# Changing a nanobody against quinol monooxygenase YgiN

The target is quinol monooxygenase YgiN from Chelatococcus.

Target sequence: MTDPGLSLHEPVSGPESRDERYAILVEFAVRKGAEEAFEALICENACRSLADEPGCLVFDVCRRPGDPFNIVLYEIYADRAAFAAHLAAPHFRVFDAQCRALIDGKRVTELDLLLAESPR

Starting nanobody, numbered sequentially along its chain: QVQLVESGGGLVQPGGSLRLSCAASGFSISRYYLYWVRQAPGKGPEWLSHMSASGSSKKYTDSVKGRFTISRDNAKNTLYLQMNSLKPDDTAVYYCVAQDDDDLDRMYWGQGTQVTVSS

A model of the two together, with the target as the first chain:
């Protein structure tokens, strides 16, 4: 069985070693009545990010089961600079400005990527 | 009031050197990820280099690797970019950027300094 060069069994070295890939979790609390409008905005932002940013590798838009007002994003960037470039992108700035009236809150959390598989 | 001010840009001949400075006020650079970004006329921004908050990790894009060096002086609260072996393609406005390690959406930009490489 051929290993394609990214070993799923290679350990992460020490507590301070990290994959250069930069993973984040974003959580939105969406206002009642704003669900459709917010979903349209976030899906457009996700599509633009994947299409226009070479360093945006994953941008999954999810809903928590049983709670249509909680949208969760799982995002992976090639490195921290790619995430910084995303924050500076015109499509992100438009999304960020337009979504403010539609949400009650936003939380951005950095994640450690403990197991790296082949790119999607 | 948070501020980043770039300086050290100018006109230089191909093969020359410049040292850009970015003086920060209103926050301590020791707690921030620091970046250099340039934008040439008619092109999108190019993220050239960055340095972790501790200074232990430095990264460079391939177009400048070996020619440019990012550094900082925490006592002067200043970020630097040493640029050697400059080429006409390095002509651009250069910006420093600071990203808060504790608030990942918070980024501060300087006003930019022009670098022109021309004979």

All structures and binding changes described here are computer predictions, not laboratory measurements.

## 1. Tyr33Trp and Asp105Tyr

Combining Tyr33Trp in CDR1 with Asp105Tyr in CDR3 is predicted to improve binding, and this mutant becomes the running best. Trp33 rests against target Arg80, as tyrosine did. Position 105 trades a salt bridge with target Lys106 for packing against Phe83, Leu87, Phe92 and Val108, while the nanobody's Leu104 loses touch with Val108. Covering this hydrophobic patch with a ring plausibly helps, though the larger Trp33 may also contribute.

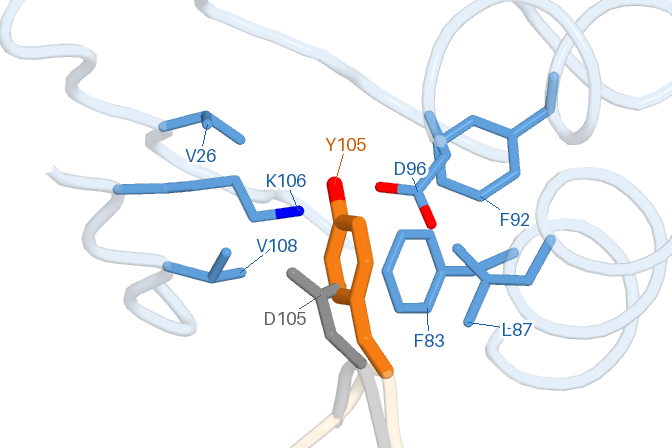
Asp105Tyr near target Phe83, Leu87, Phe92, Lys106 and Val108, with the old side chain gray, the new one orange and target residues blue. These views use one predicted model apiece and draw its polar contacts as dashes; the text follows the consensus of the predictions, so the two can differ.

## 2. Tyr35Ser and Tyr105Trp

With Tyr35Ser in CDR1 and Tyr105Trp in CDR3, the mutant is a far poorer predicted binder and is discarded. It has no reliable pose, so its contacts are unknown. Serine may be too small to replace the ring lying against target Ala81 and Ala84, or tryptophan too bulky for the hydrophobic patch.

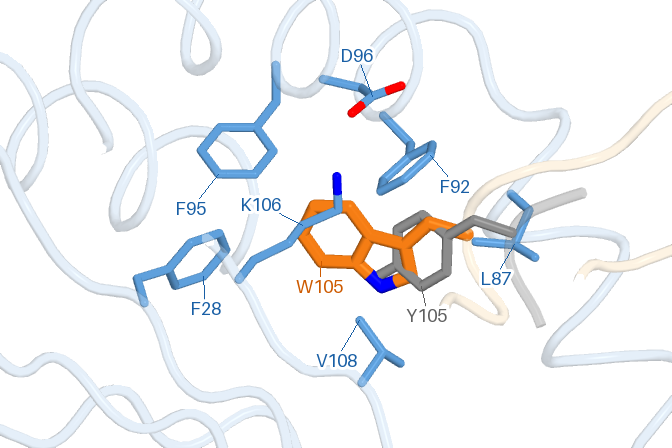
Tyr105Trp near target Leu87, Phe92, Lys106 and Val108.

## 3. Tyr35Phe and Tyr105Ala

Pairing Tyr35Phe with Tyr105Ala is predicted to impair binding, so the running best stands. Phe35 keeps target Ala81 and Ala84 and adds Arg80, whereas Ala105 makes no lasting contact with the target. Uncovering the hydrophobic patch is the likelier cost.

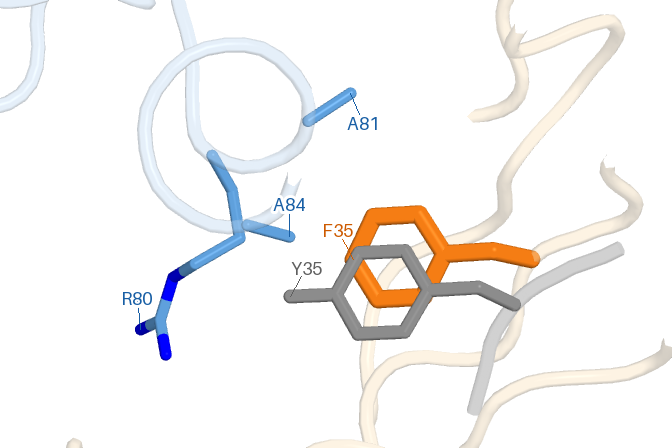
Tyr35Phe beside target Arg80, Ala81 and Ala84.

## 4. Lys58Ile and Leu104Ile

Lys58Ile in CDR2 and Leu104Ile in CDR3 together give a much better predicted binder, and both are carried forward. Position 58 has no persistent target contact before or after. Ile104 retains leucine's contacts with target Phe83 and Glu110 and also reaches Val108. Branching closer to the backbone may suit this surface between helix and strand, although an indirect effect of Ile58 cannot be excluded.

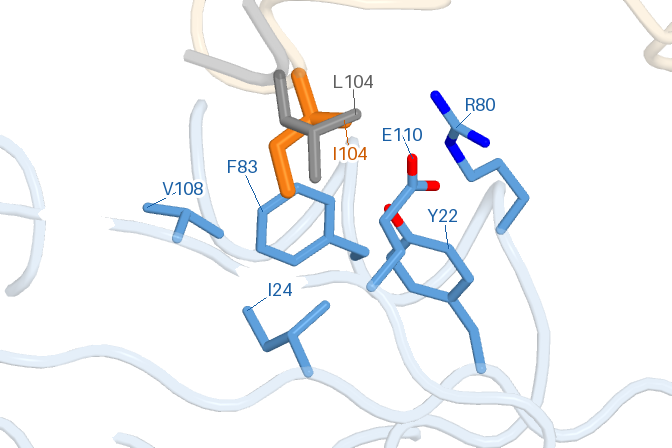
Leu104Ile among target Phe83, Val108 and Glu110.

## 5. Trp33Pro and Tyr35Phe

Two CDR1 changes, Trp33Pro and Tyr35Phe, are predicted to impair binding severely, and neither is kept. The nanobody shifts on the target. Pro33 still meets target Arg80, while position 35 exchanges Ala84 for Arg80 and keeps Ala81. Nanobody His50 now touches target Asp79, and Gln99 hydrogen-bonds to target Tyr22. Proline, which removes a broad ring and constrains the backbone, is the more probable cause.

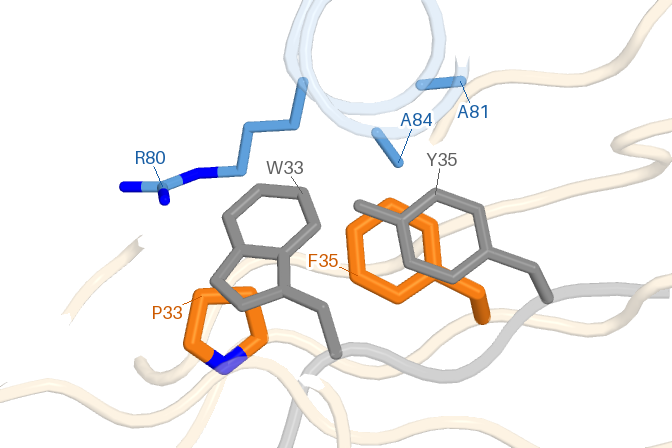
Trp33Pro and Tyr35Phe near target Arg80, Ala81 and Ala84.

## 6. Lys59His and Gln99His

The mutant with Lys59His in CDR2 and Gln99His in CDR3 is a much poorer predicted binder, leaving the running best in place. Lys59 formed salt bridges with the target's loop residues Glu20 and Asp79; the shorter, mostly neutral histidine only grazes Glu20. Position 99 loses its hydrogen bond to target Arg80 and, in a displaced pose, lies against Phe83, Ala84 and Leu87. That packing apparently cannot replace the lost polar contacts.

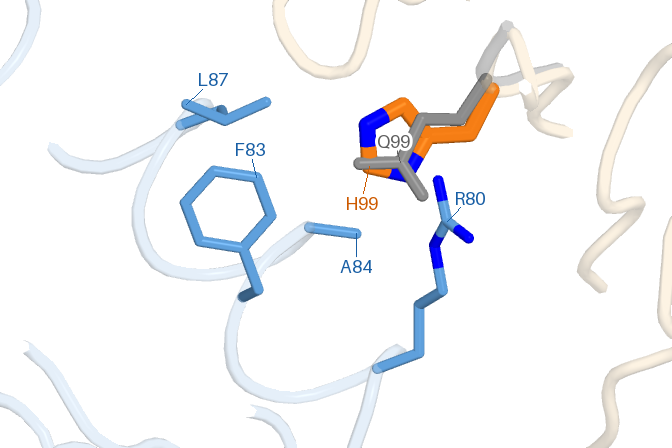
Gln99His near target Arg80, Phe83, Ala84 and Leu87.

## 7. Ser57Thr and Tyr105Glu

Ser57Thr in CDR2 with Tyr105Glu leaves predicted binding about the same, and the pair is not adopted. Neither residue at 57 consistently touches the target. In the running best, Tyr105 contacts target Phe83, Leu87, Phe92, Lys106 and Val108. Glutamate loses both phenylalanines and approaches the like-charged Asp96, but keeps Leu87 and Val108 and forms a salt bridge with Lys106. Charge pairing may therefore offset reduced packing here.

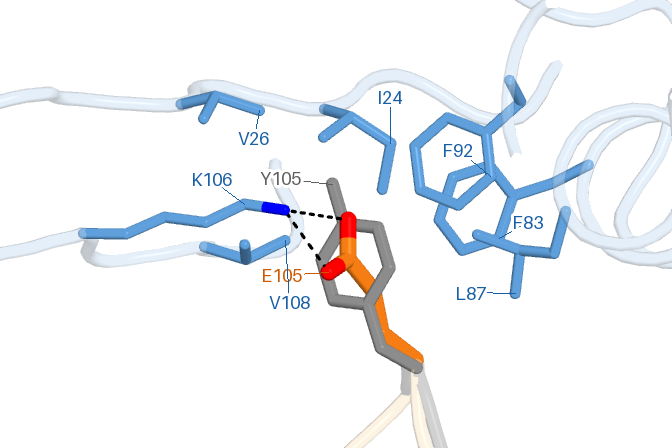
Tyr105Glu among target Phe83, Leu87, Phe92, Lys106 and Val108.

## 8. His50Phe and Tyr105His

Introducing His50Phe in CDR2 alongside Tyr105His is predicted to impair binding greatly, so both are dropped. No dependable pose emerges. His50 had rested against target Ala81, where phenylalanine might crowd the helix. At 105, histidine offers less hydrophobic surface than tyrosine and no negative charge for target Lys106. Either change could be responsible.

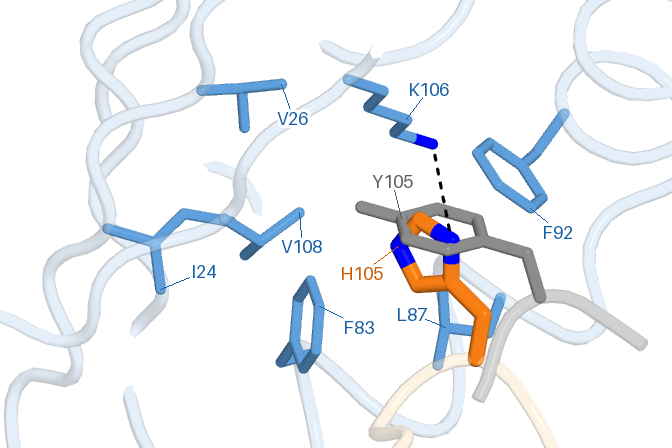
Tyr105His near target Phe83, Leu87, Phe92 and Lys106.

## 9. Tyr35Leu and Asp100Gly

Tyr35Leu plus Asp100Gly in CDR3 makes little difference to predicted binding, and the running best stays. Leu35 holds target Ala81 but loses Ala84. Asp100 only brushed target Arg80, whereas Gly100 hydrogen-bonds to it through the backbone. Nanobody His50 also gains target Asp79, and Gln99 gains Ala84. These additions may balance the smaller side chain at 35.

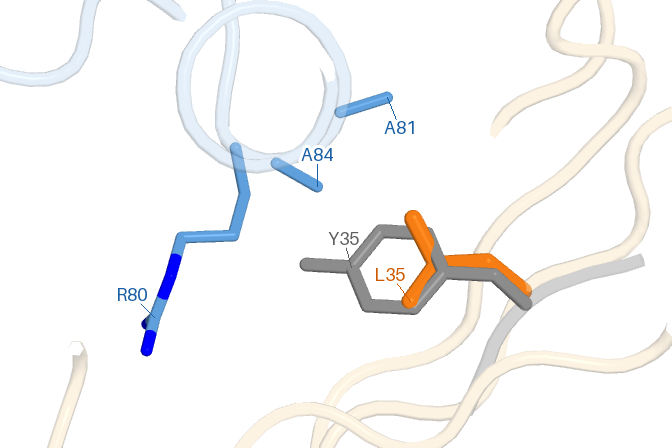
Tyr35Leu beside target Arg80, Ala81 and Ala84.

## 10. Tyr35Gly and Met107Ala

Making Tyr35Gly together with Met107Ala in CDR3 yields a far poorer predicted binder, which is set aside. Its placement on the target is uncertain. Tyr35 had covered target Ala81 and Ala84, and Met107 had covered Ala84 and Leu87. Alanines protrude very little, so the nanobody probably has to supply the bulk against this helix, and both changes remove it.

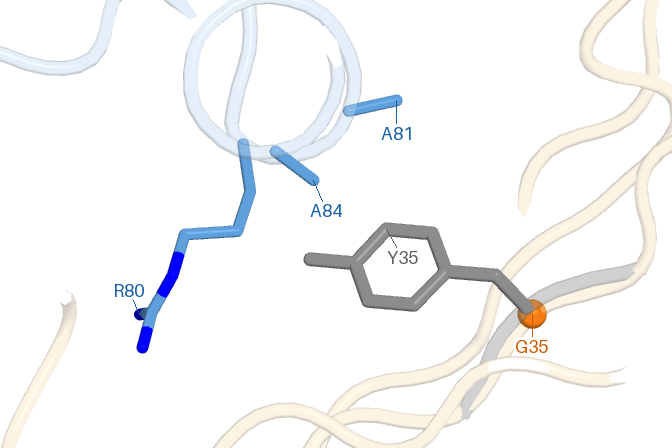
Tyr35Gly laid onto the earlier design's pose, near target Arg80, Ala81 and Ala84.

## 11. Arg31Lys and Tyr35Phe

The CDR1 changes Arg31Lys and Tyr35Phe are predicted to improve binding, giving a new running best. Position 31 has no stable target contact in either form. Phe35 adds target Arg80 to Ala81 and Ala84, framework Trp47 gains target Ala81, and Lys59 gains packing against target Asp79. Removing the hydroxyl may let the helix sit closer, though Lys31 could play a part. The result suggests that Phe35 was held back by its accompanying changes in mutants 3 and 5.

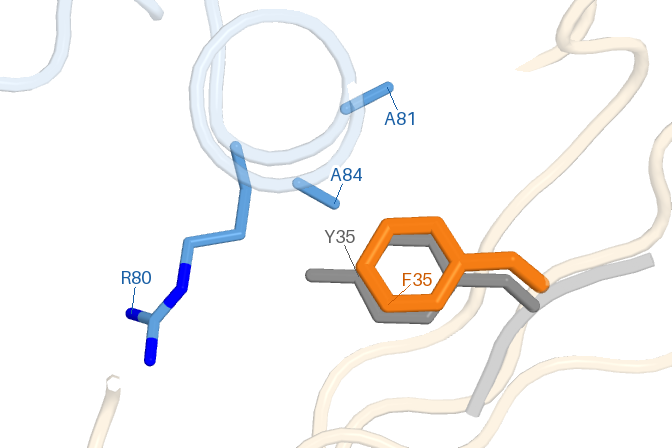
Tyr35Phe near target Arg80, Ala81 and Ala84.

## 12. Asp101Tyr and Ile104Glu

In CDR3, Asp101Tyr with Ile104Glu is predicted to impair binding sharply, and the mutant is rejected. It finds no trustworthy pose. Asp101, which began with a salt bridge to target Arg80, by now only skimmed Arg80 and Glu110, while Ile104 sat against target Phe83 and Val108. Glutamate would put a charge on that hydrophobic surface, close to the acidic Glu110. This seems the larger problem, but tyrosine's bulk may add to it.

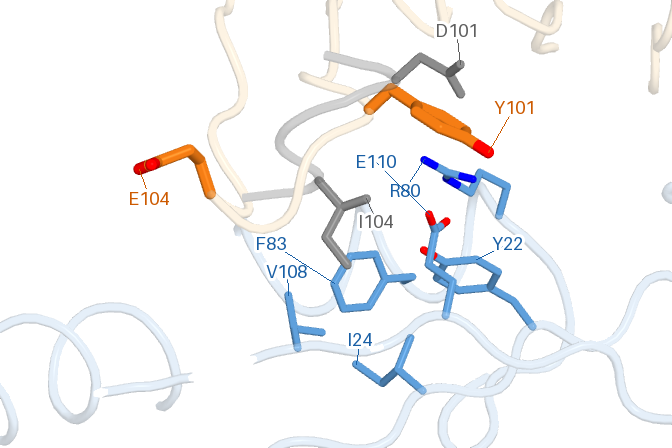
Ile104Glu and Asp101Tyr laid onto the earlier design's pose, near target Arg80, Phe83, Val108 and Glu110.

## 13. Ile104Trp and Met107Leu

A much poorer predicted binder results from Ile104Trp and Met107Leu, so the running best is unchanged. Leu107 preserves methionine's contacts with target Ala84, Leu87 and Ala88. However, the pose moves, and Trp104 leaves target Phe83 and Val108 for Arg100 and Lys106. Nanobody Tyr105 loses target Phe92 and Lys106, and His50 gains target Ala81 as Trp47 loses it. Tryptophan is probably too large for isoleucine's niche.

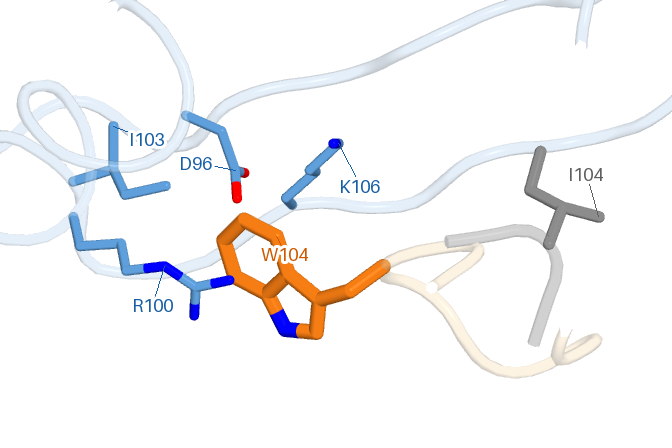
Ile104Trp with the old binder laid onto the new pose, near target Asp96, Arg100, Ile103 and Lys106.

## 14. Ser52Asn and Ser54Thr

With Ser52Asn and Ser54Thr in CDR2, predicted binding is essentially unchanged, and the serines stay. Neither position makes sustained contact with the target before or after, which fits the small effect of swapping one polar side chain for another.

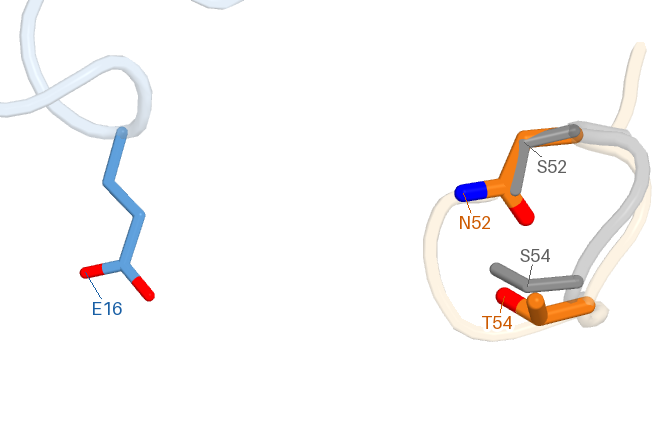
Ser52Asn and Ser54Thr shown with target Glu16.

## 15. Ser56Tyr and Tyr105Arg

Ser56Tyr in CDR2 combined with Tyr105Arg is predicted to impair binding heavily and is not retained. The complex cannot be modelled with confidence. Ser56 had no regular target contact, so suspicion falls mainly on Arg105, which would bring a positive charge to the hydrophobic patch beside target Lys106. A disruption by Tyr56 remains possible.

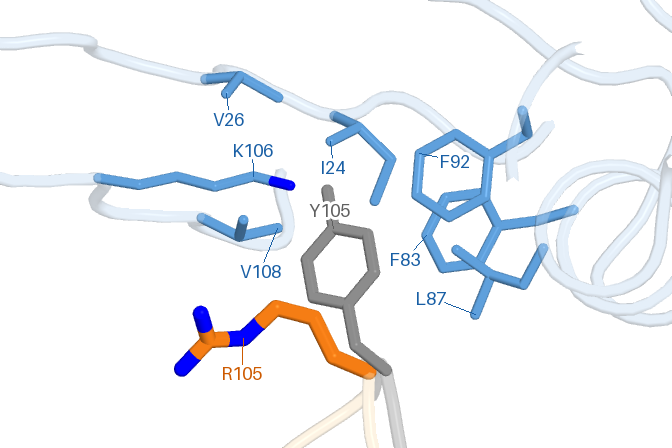
Tyr105Arg near target Phe83, Leu87, Phe92 and Lys106.

## 16. Ser57Lys and Tyr105Thr

Ser57Lys and Tyr105Thr make a poorer predicted binder, and the running best holds. Position 57 again forms no lasting contact. Thr105 touches only target Val108, giving up Phe83, Leu87, Phe92 and Lys106. Like alanine, it seems too short to span the patch, and it lacks glutamate's compensating charge.

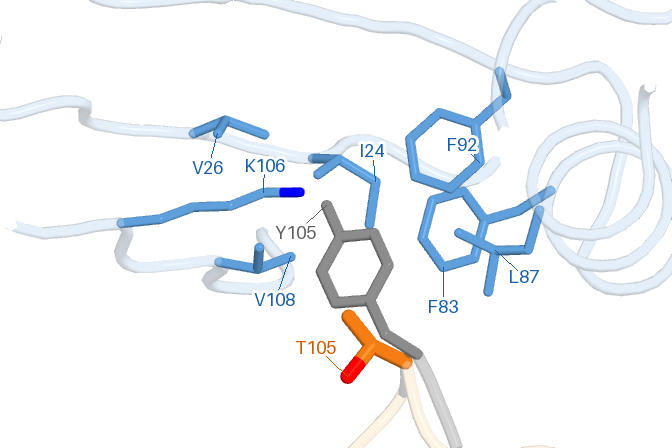
Tyr105Thr among target Phe83, Leu87, Phe92, Lys106 and Val108.

## 17. His50Tyr and Tyr105Phe

The pair His50Tyr and Tyr105Phe is predicted to impair binding and is not carried forward. Phe105 contacts the same target residues as tyrosine. His50 lightly touched target Asp79, Arg80 and Ala81; Tyr50 presses against Ala81, and Lys59 loses its packing against target Asp79. A larger ring at 50 may disturb this edge of the interface, though the contacts do not settle whether the hydroxyl at 105 matters.

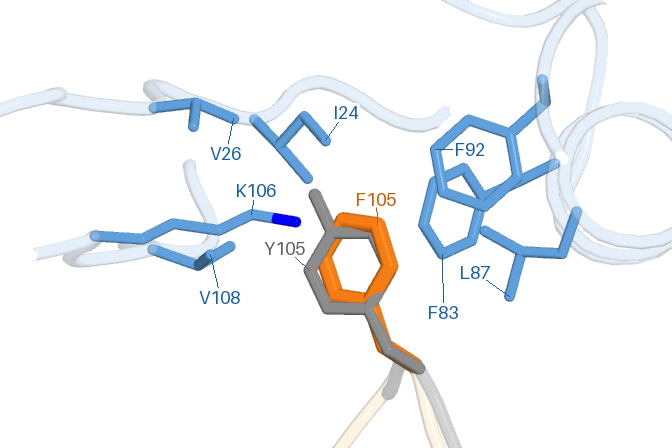
Tyr105Phe among target Phe83, Leu87, Phe92, Lys106 and Val108.

## The final design

Mutant 11 is the best overall, a far better predicted binder than the starting nanobody, with a confidently modelled interface. It carries Arg31Lys, Tyr33Trp, Tyr35Phe, Lys58Ile, Leu104Ile and Asp105Tyr.

Final sequence: QVQLVESGGGLVQPGGSLRLSCAASGFSISKYWLFWVRQAPGKGPEWLSHMSASGSSIKYTDSVKGRFTISRDNAKNTLYLQMNSLKPDDTAVYYCVAQDDDDIYRMYWGQGTQVTVSS

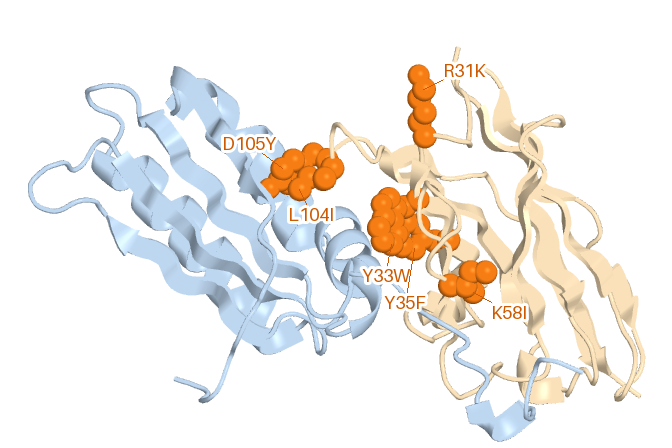
The whole final complex, with the target pale blue, the nanobody pale orange and side chains that differ from the start as orange spheres.

## What this target wants from a binder

Because changes came in pairs, preferences at single positions are inferences. The predictions favor substantial hydrophobic side chains along the target's helical face: nanobody Trp33 against Arg80, Phe35 against Arg80, Ala81 and Ala84, Trp47 against Ala81, Ala84 and Ala85, and Met107 against Ala84, Leu87 and Ala88. Leucine at 35 appears tolerable alongside Gly100.

In CDR3, they favor a compact, branched Ile104 against target Phe83 and Val108, and Tyr105 across Phe83, Leu87, Phe92, Lys106 and Val108. Glutamate at 105 can roughly match tyrosine, apparently by pairing with Lys106. The polar contacts to preserve are Lys59's salt bridges with target Glu20 and Asp79, and Gln99's hydrogen bond to target Arg80.

The predictions argue against proline at 33, tiny residues at 35 or 107, larger rings at 50, histidine at 59 or 99, and glutamate or tryptophan at 104. At 105, short neutral residues, histidine, arginine and tryptophan all appeared only in poorer predicted binders.